The target is a DUF4326 domain-containing protein from Alphaproteobacteria.

Target sequence: MTDHIGETTKKVIDLDALEQPRRVQLSRAKGWRMPENTVSVARPGRWGNPFKKIEAIESGYATEIDWQAFVVGCFRDWIGPSQSGRDWWQGPESDTRRRVFVEDMGALTGKNLACWCRLDQPCHADVLLELANSPAFLARNGKGEG

Starting binder sequence: DEEILERVAQRLRRIARKLSRRGGDKRSRFAAYAAKRGEQLIRSSPAFRREFLRRISRDELDRLLAGSGEDDPIDEEGEERLLEVSREAARAA

Computed backbone of the complex, before any changes:
């Protein structure tokens, strides 16, 4: 054992320091459990990416190789703070679906976000981690300003 | 080369606006995003600009941009060609 004399690793590490929220990969493996302080953002739940793999591939604008990056790009621009970032999809359907995310995004603040995507691949959870932990975004968009 | 790439960027913006007005077609929605992303990358990424120009000749670009009338059926094929090149360039960059 290589621990320091007179100290415990936990005390030296400062157990009061909070780890930054991170992505978690969901698993059906026997024995796997959702970590504490973790919220699933996988489809079909309310936090699921509305830009779906199958539809993106069938459109001809994504492939089996790049579909994840493509739909995450769609999500990032669409959910972001700028109206011009989402001008490629306008109307009540878009506005209503985006509001589902933005109005309650504070519920994701400080939480790990779980999805089926492999951790070495893009996922809309990356975007949600960024926005849910951005006080500026929450203040600007989560209070109905827009 | 900056002049023709600016014309491509402006064309991609117009394609994105046109397709976004279709509203209910999910294919048009993805196409509109792809066009907008291509415009953004032309303006922001030297690597993307190089990969774009590697995949389409100046002569083909001149032809596609010259034939960009709003209601021309060839314009739809040219639009698809520009989006194809843009997507491939993004993958390579």
């Amino acid at each position: 054992m290589t621990d320091h004399i007179g100290e415990t690793t936990k005390k030296v590490i400062d157990l009061d320091a909070l780890e930054q929220p991170r992505r978690v990969q969901l698993s059906r493996a026997k024995g796997w459990r959702m970590p504490e302080n973790t919220v699933s953002v996988a489809r079909p739940g309310r936090w699921g990416n509305p830009f779906k793999k199958i539809e993106a591939i069938e459109s001809g604008y994504a492939t089996e190789i790049d579909w994840q990056a493509f739909v995450v790009g769609c999500f990032r621009d669409w959910i972001g703070p700028s109206q011009s970032g989402r001008d490629w999809w306008q109307g009540p359907e878009s506005d209503t679906r985006r509001r589902v995310f933005v109005e309650d995004m504070g519920a994701l603040t400080g939480k790990n976000l779980a999805c089926w995507c492999r951790l070495d691949q893009p996922c809309h959870a990356d975007v949600l981690l960024e926005l849910a932990n951005s006080p500026a975004f929450l203040a600007r968009n989560g209070k109905g300003e827009g | 080369d900056e002049e023709i790439l600016e014309r491509v960027a402006q064309r991609l913006r117009r394609i994105a606006r046109k397709l976004s007005r279709r509203g209910g077609d999910k294919r048009s929605r993805f196409a509109a995003y792809a066009a907008k992303r291509g415009e953004q990358l032309i303006r922001s990424s030297p690597a993307f600009r190089r990969e774009f120009l590697r995949r389409i000749s100046r002569d083909e670009l001149d032809r596609l941009l010259a034939g960009s009338g709003e209601d021309d059926p060839i314009d739809e094929e040219g639009e698809e060609r520009l989006l194809e090149v843009s997507r491939e360039a993004a993958r390579a960059a």

All structures and binding outcomes here are computed, not measured.

The first mutant of the binder is R29→K + A34→E. In the parent, initially the starting design, R29 lies against target W88 and W89 and pairs with target E93, while A34 touches target Y61. This form is predicted to perform worse. K29 keeps both tryptophans but loses the salt bridge, and E34 puts a charge beside Y61, so either swap could be responsible.

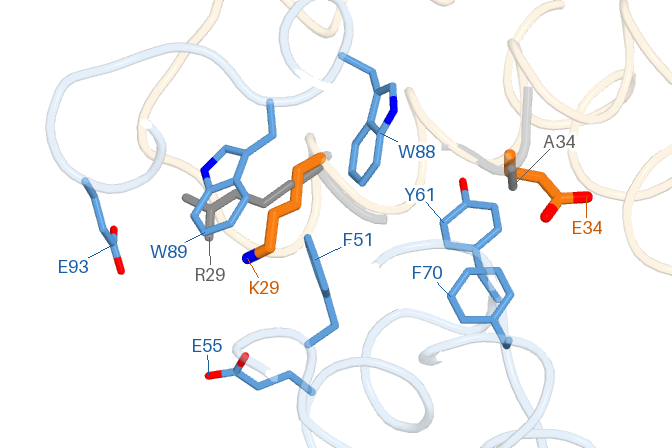
R29→K + A34→E near target Y61, W88, W89 and E93, with old side chains gray, new ones orange and target residues blue. These views use one predicted model apiece and draw its polar contacts as dashes; only those that persist from model to model count as bonds in the text.

R29→F + Y33→L changes the same arginine and a tyrosine that contacts target F70, G73, C74, D77 and W88, hydrogen bonding to the G73 backbone. The binder is now expected to bind far less readily, and no reliable pose emerges. Leucine lacks the tyrosine's reach and hydroxyl, a plausible cause, though F29 may contribute.

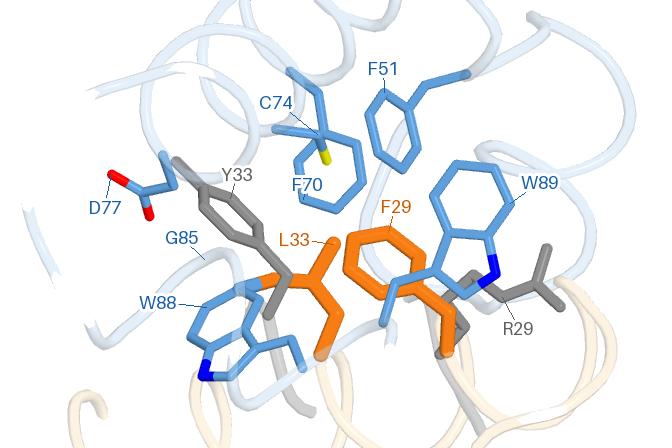
R29→F + Y33→L with target F70, C74, D77, W88 and W89.

R29→V + A34→Y revisits the positions facing the target's tryptophans and Y61. Versus the parent, it binds worse in the prediction. V29 retains the tryptophans without the salt bridge, and Y34 reaches target F70, but binder K36 loses its hydrogen bond to target S84. The large ring may shift the helix.

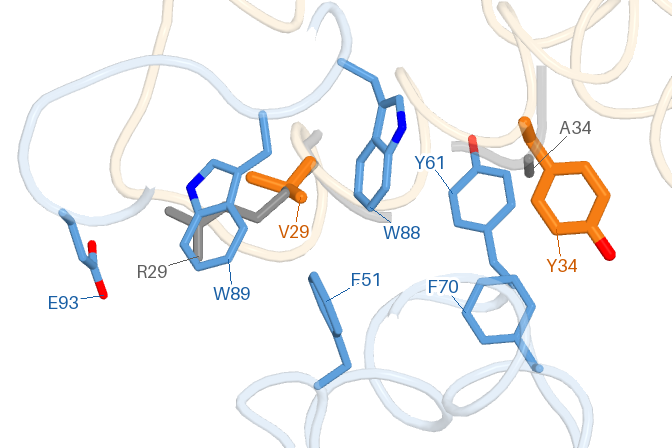
R29→V + A34→Y with target Y61, F70, W88 and W89.

In S20→T + K26→R, the serine rests on target W88 and the lysine pairs with target E55. Predicted affinity is greatly diminished. Both swaps are conservative, yet the mutant has no dependable pose, leaving no contacts to explain the loss.

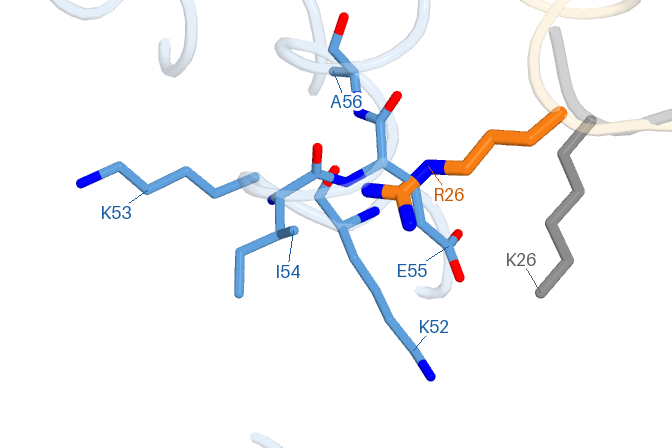
K26→R, laid onto the parent's pose, near target K52 and E55.

R29→V + A90→M combines the swap beside target W88 and W89 with one at a position lacking steady target contact. The computed effect on binding is about null, and the parent stays. V29 still touches the tryptophans and M90 makes no lasting contact. The E93 salt bridge appears dispensable, which points to Y34 as the earlier liability.

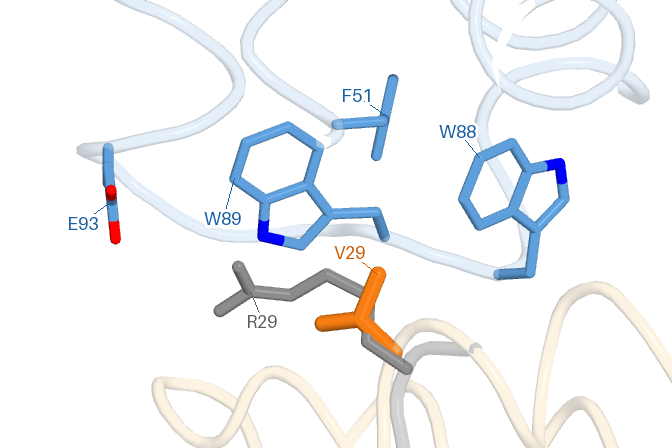
R29→V with target W88, W89 and E93.

K26→P + K36→W replaces the lysine paired with target E55 and another that pairs with target D87, touches W88 and hydrogen bonds to the S84 backbone. This form is predicted to perform better and becomes the parent. P26 still touches E55, while W36 spreads over target D77, S84, G85 and W88 and keeps the backbone bond. Binder Y33 gains a hydrogen bond to target D77, and binder R91 a salt bridge to target D66. Broader packing and a proline steadying the start of the second helix may both help.

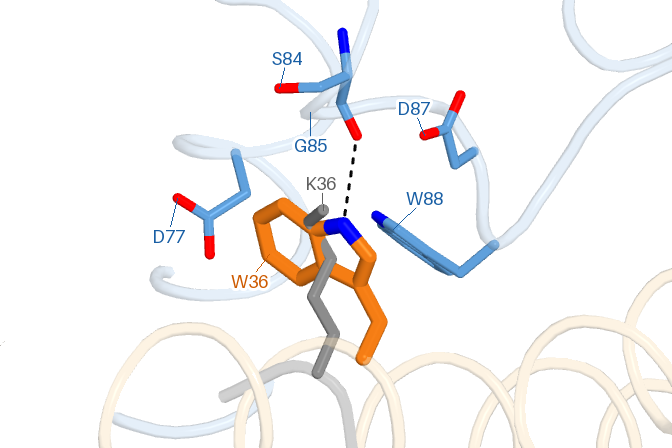
K36→W with target D77, S84, G85, D87 and W88.

F30→W + L83→Y enlarges a phenylalanine nested among target F51, E55, A56, S59, F70 and C74, and a leucine on target Y61. The binder is now expected to bind much less readily. No credible pose is found, perhaps because one or both larger rings crowd the interface.

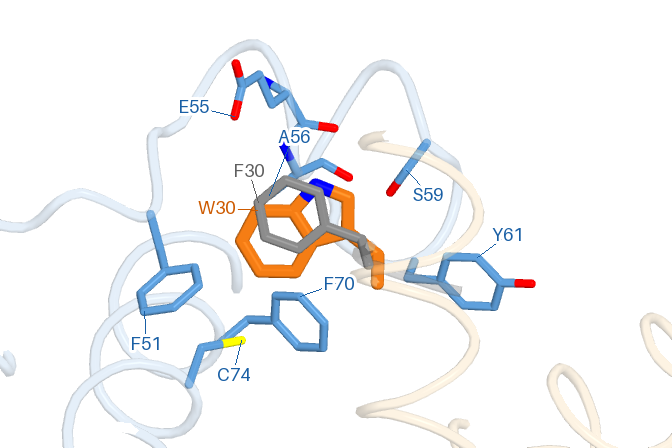
F30→W with target F51, S59, F70 and C74.

A32→V + L83→I alters an alanine against target W88 and the leucine on target Y61. Versus the parent, it is predicted to bind far worse, again without a reliable pose. Both new residues branch at the β-carbon, which can strain a helix or a close fit, but their effects cannot be separated.

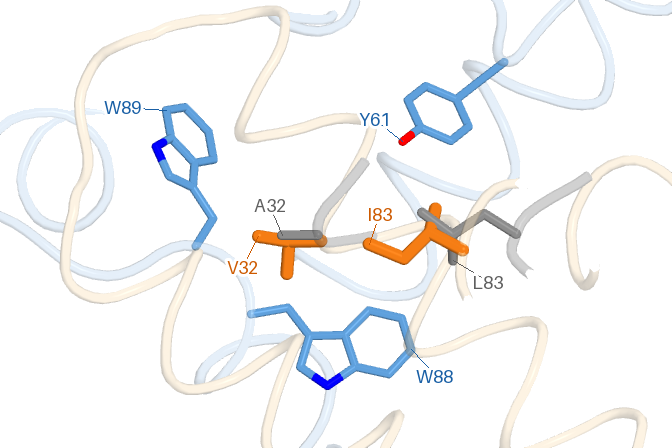
A32→V + L83→I with target Y61, W88 and W89.

A32→S + R55→L changes that alanine on W88 and a binder arginine with no steady target contact. Predicted affinity improves, and both swaps are carried forward. S32 stays against W88 and hydrogen bonds to its backbone. Binder S20 and G23 gain hydrogen bonds to target Q90 and W89, respectively, although binder W36 loses its bond to target S84. A small hydroxyl seems suited to this target loop, but L55, still without steady contact, could act through the binder's fold.

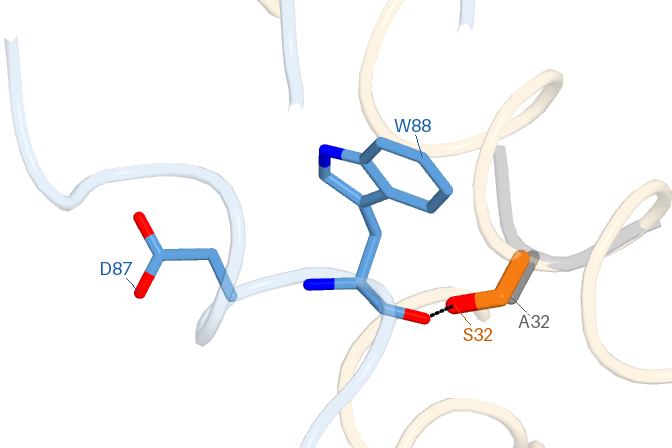
A32→S with target D87 and W88.

S20→I + W36→H replaces the serine touching target W88 and bonded to Q90, and the tryptophan on target D77 and W88. The computed effect is strongly unfavorable. I20 touches the loop without hydrogen bonding, and the smaller H36 no longer reaches D77. Binder G23 and Y33 also lose their bonds to target W89 and D77, suggesting that both patches loosen.

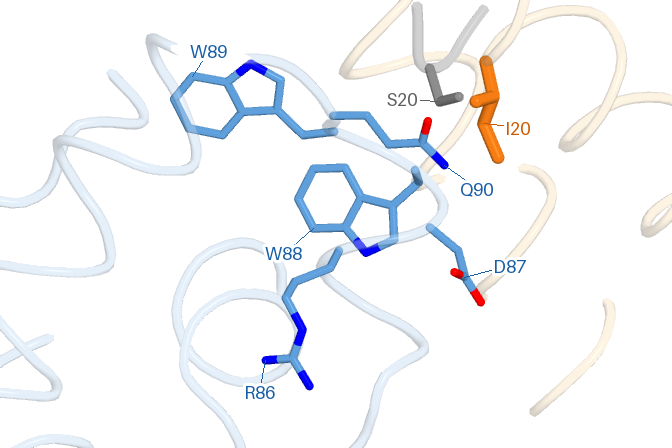
S20→I with target D87, W88 and Q90.

In R17→N + F30→W, the arginine only grazes target D87, while the phenylalanine fills the pocket around target F51, F70 and C74. This form is predicted to perform far worse than the parent. N17 has no steady contact. W30 adds target V71 to its neighbors, but binder S20 and G23 each lose a hydrogen bond to the target loop. Both W30 mutants fare badly, suggesting that the ring is too large, though neither isolates it.

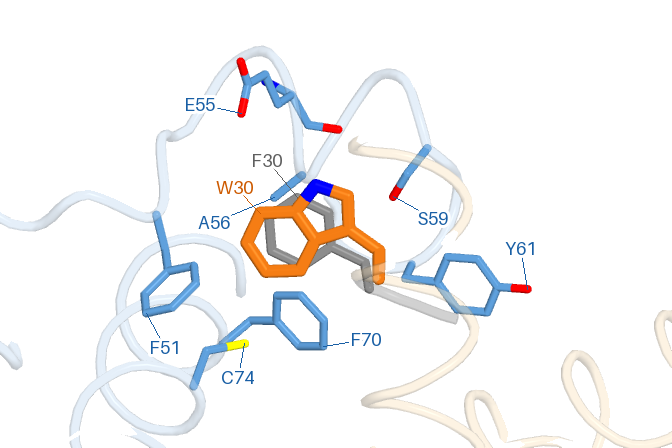
F30→W with target F51, S59, Y61, F70 and C74.

G24→N changes a binder loop glycine that brushes target W89 and E93. The binder is expected to bind about as before, and the swap is not kept. N24 makes the same marginal contacts, consistent with a peripheral position.

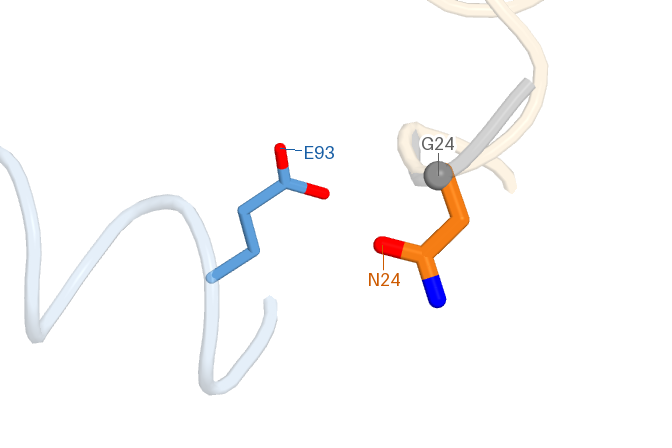
G24→N with target E93.

R27→L + F30→Q replaces an arginine in light contact with target S59 and Y61, along with the pocket phenylalanine. Versus the parent, predicted binding is far worse, with no trustworthy pose. A polar amide probably suits the largely hydrophobic pocket poorly, although L27 may share the blame.

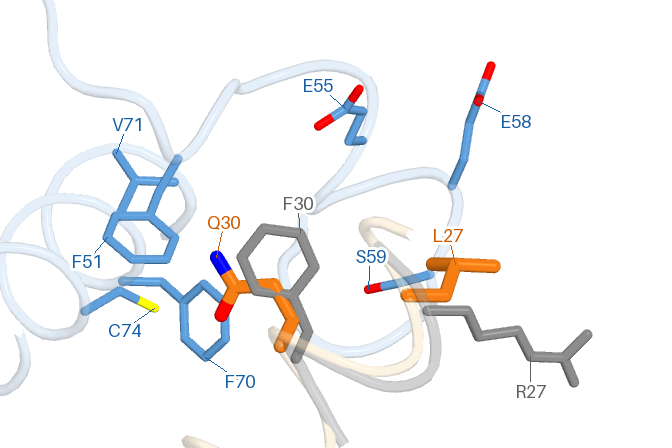
R27→L + F30→Q, laid onto the parent's pose, with target F51, S59, F70 and C74.

R29→V comes alone, in a parent whose arginine lies against target F51 and W89. Predicted affinity is roughly retained, and R29 stays. V29 touches target W88 and W89, so a short hydrocarbon side chain apparently serves as well as the arginine's stem.

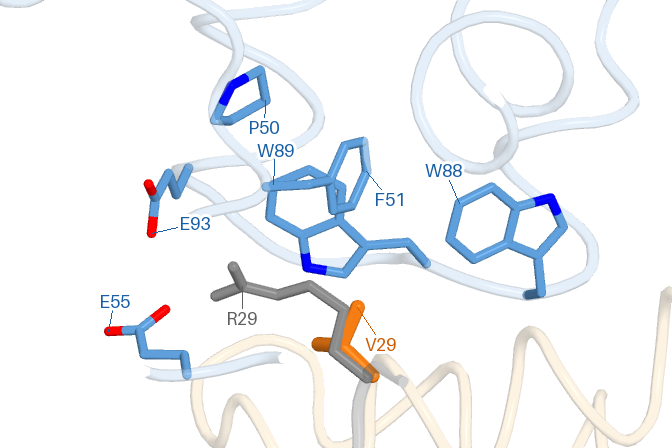
R29→V with target F51, W88, W89 and E93.

A34→V enlarges the alanine on target Y61. The computed effect is favorable, and this mutant becomes the parent. V34 contacts both Y61 and target F70. Binder R87 also reaches F70, binder R91 bonds to the Y61 backbone, and binder R29 pairs again with target E93. Valine probably fills a gap between the aromatic rings without the charge of glutamate or the bulk of tyrosine.

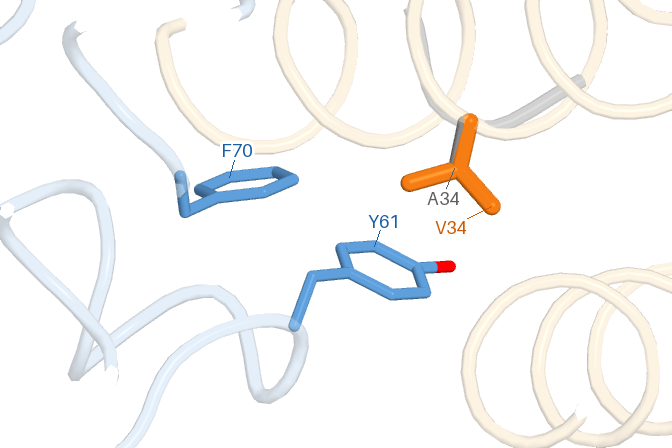
A34→V with target Y61 and F70.

P26→H + F30→L changes the proline on target E55 and the pocket phenylalanine. This form is predicted to perform on a par with the parent and is not adopted. H26 hydrogen bonds to E55, while L30 touches only target S59, Y61 and F70. The new bond may offset the reduced packing, or leucine may simply be hydrophobic enough.

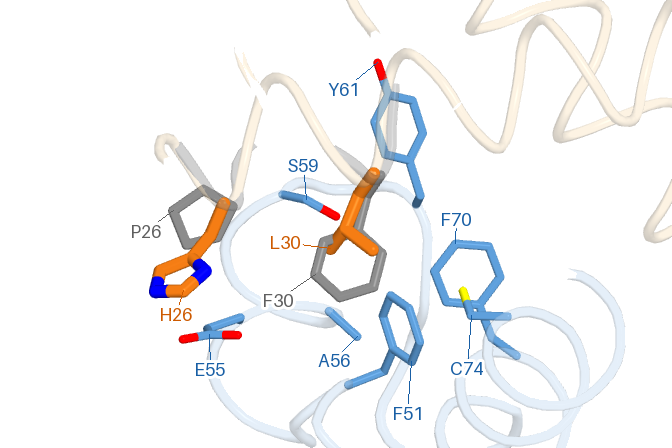
P26→H + F30→L with target F51, E55, S59, Y61 and F70.

The best design overall carries K26→P + A32→S + A34→V + K36→W + R55→L. It has a confidently modelled interface and is predicted to bind far better than the start.

Final binder sequence: DEEILERVAQRLRRIARKLSRRGGDPRSRFASYVAWRGEQLIRSSPAFRREFLRLISRDELDRLLAGSGEDDPIDEEGEERLLEVSREAARAA

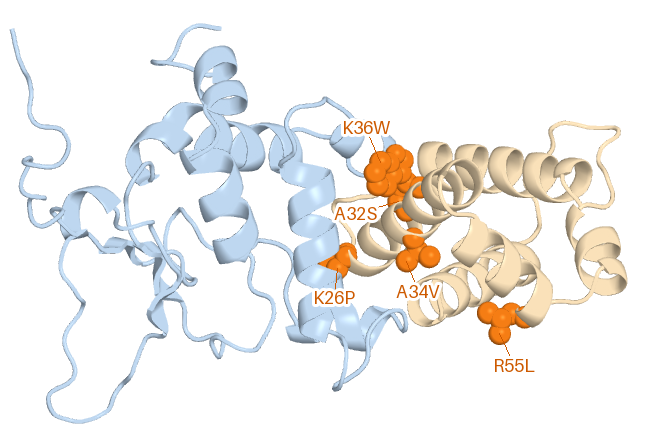
The final complex, with the target pale blue, the binder pale orange and side chains that differ from the start as orange spheres.

The predictions favor a binder whose second helix carries the interface with closely sized side chains. Binder position 30 suits phenylalanine, or possibly leucine, in the pocket by target F70. Y33 spans target F70 to W88 and bonds to G73 and D77, valine at 34 fits against target Y61 and F70, and tryptophan at 36 covers target D77 and W88. Along the target's W88–Q90 loop, serines at binder positions 20 and 32 offer small hydrogen-bonding groups. Binder L83, R87 and R91 hold the region around target Y61 and D66. Positions 24 and 29 allow some latitude, and proline or histidine can face target E55 from position 26.

The disfavored designs contain tryptophan or glutamine at 30, leucine at 33, glutamate or tyrosine at 34, histidine at 36, β-branched residues at 20 or 32, or replacements for L83. Each of these swaps came with another, so they are cautions rather than separately established effects.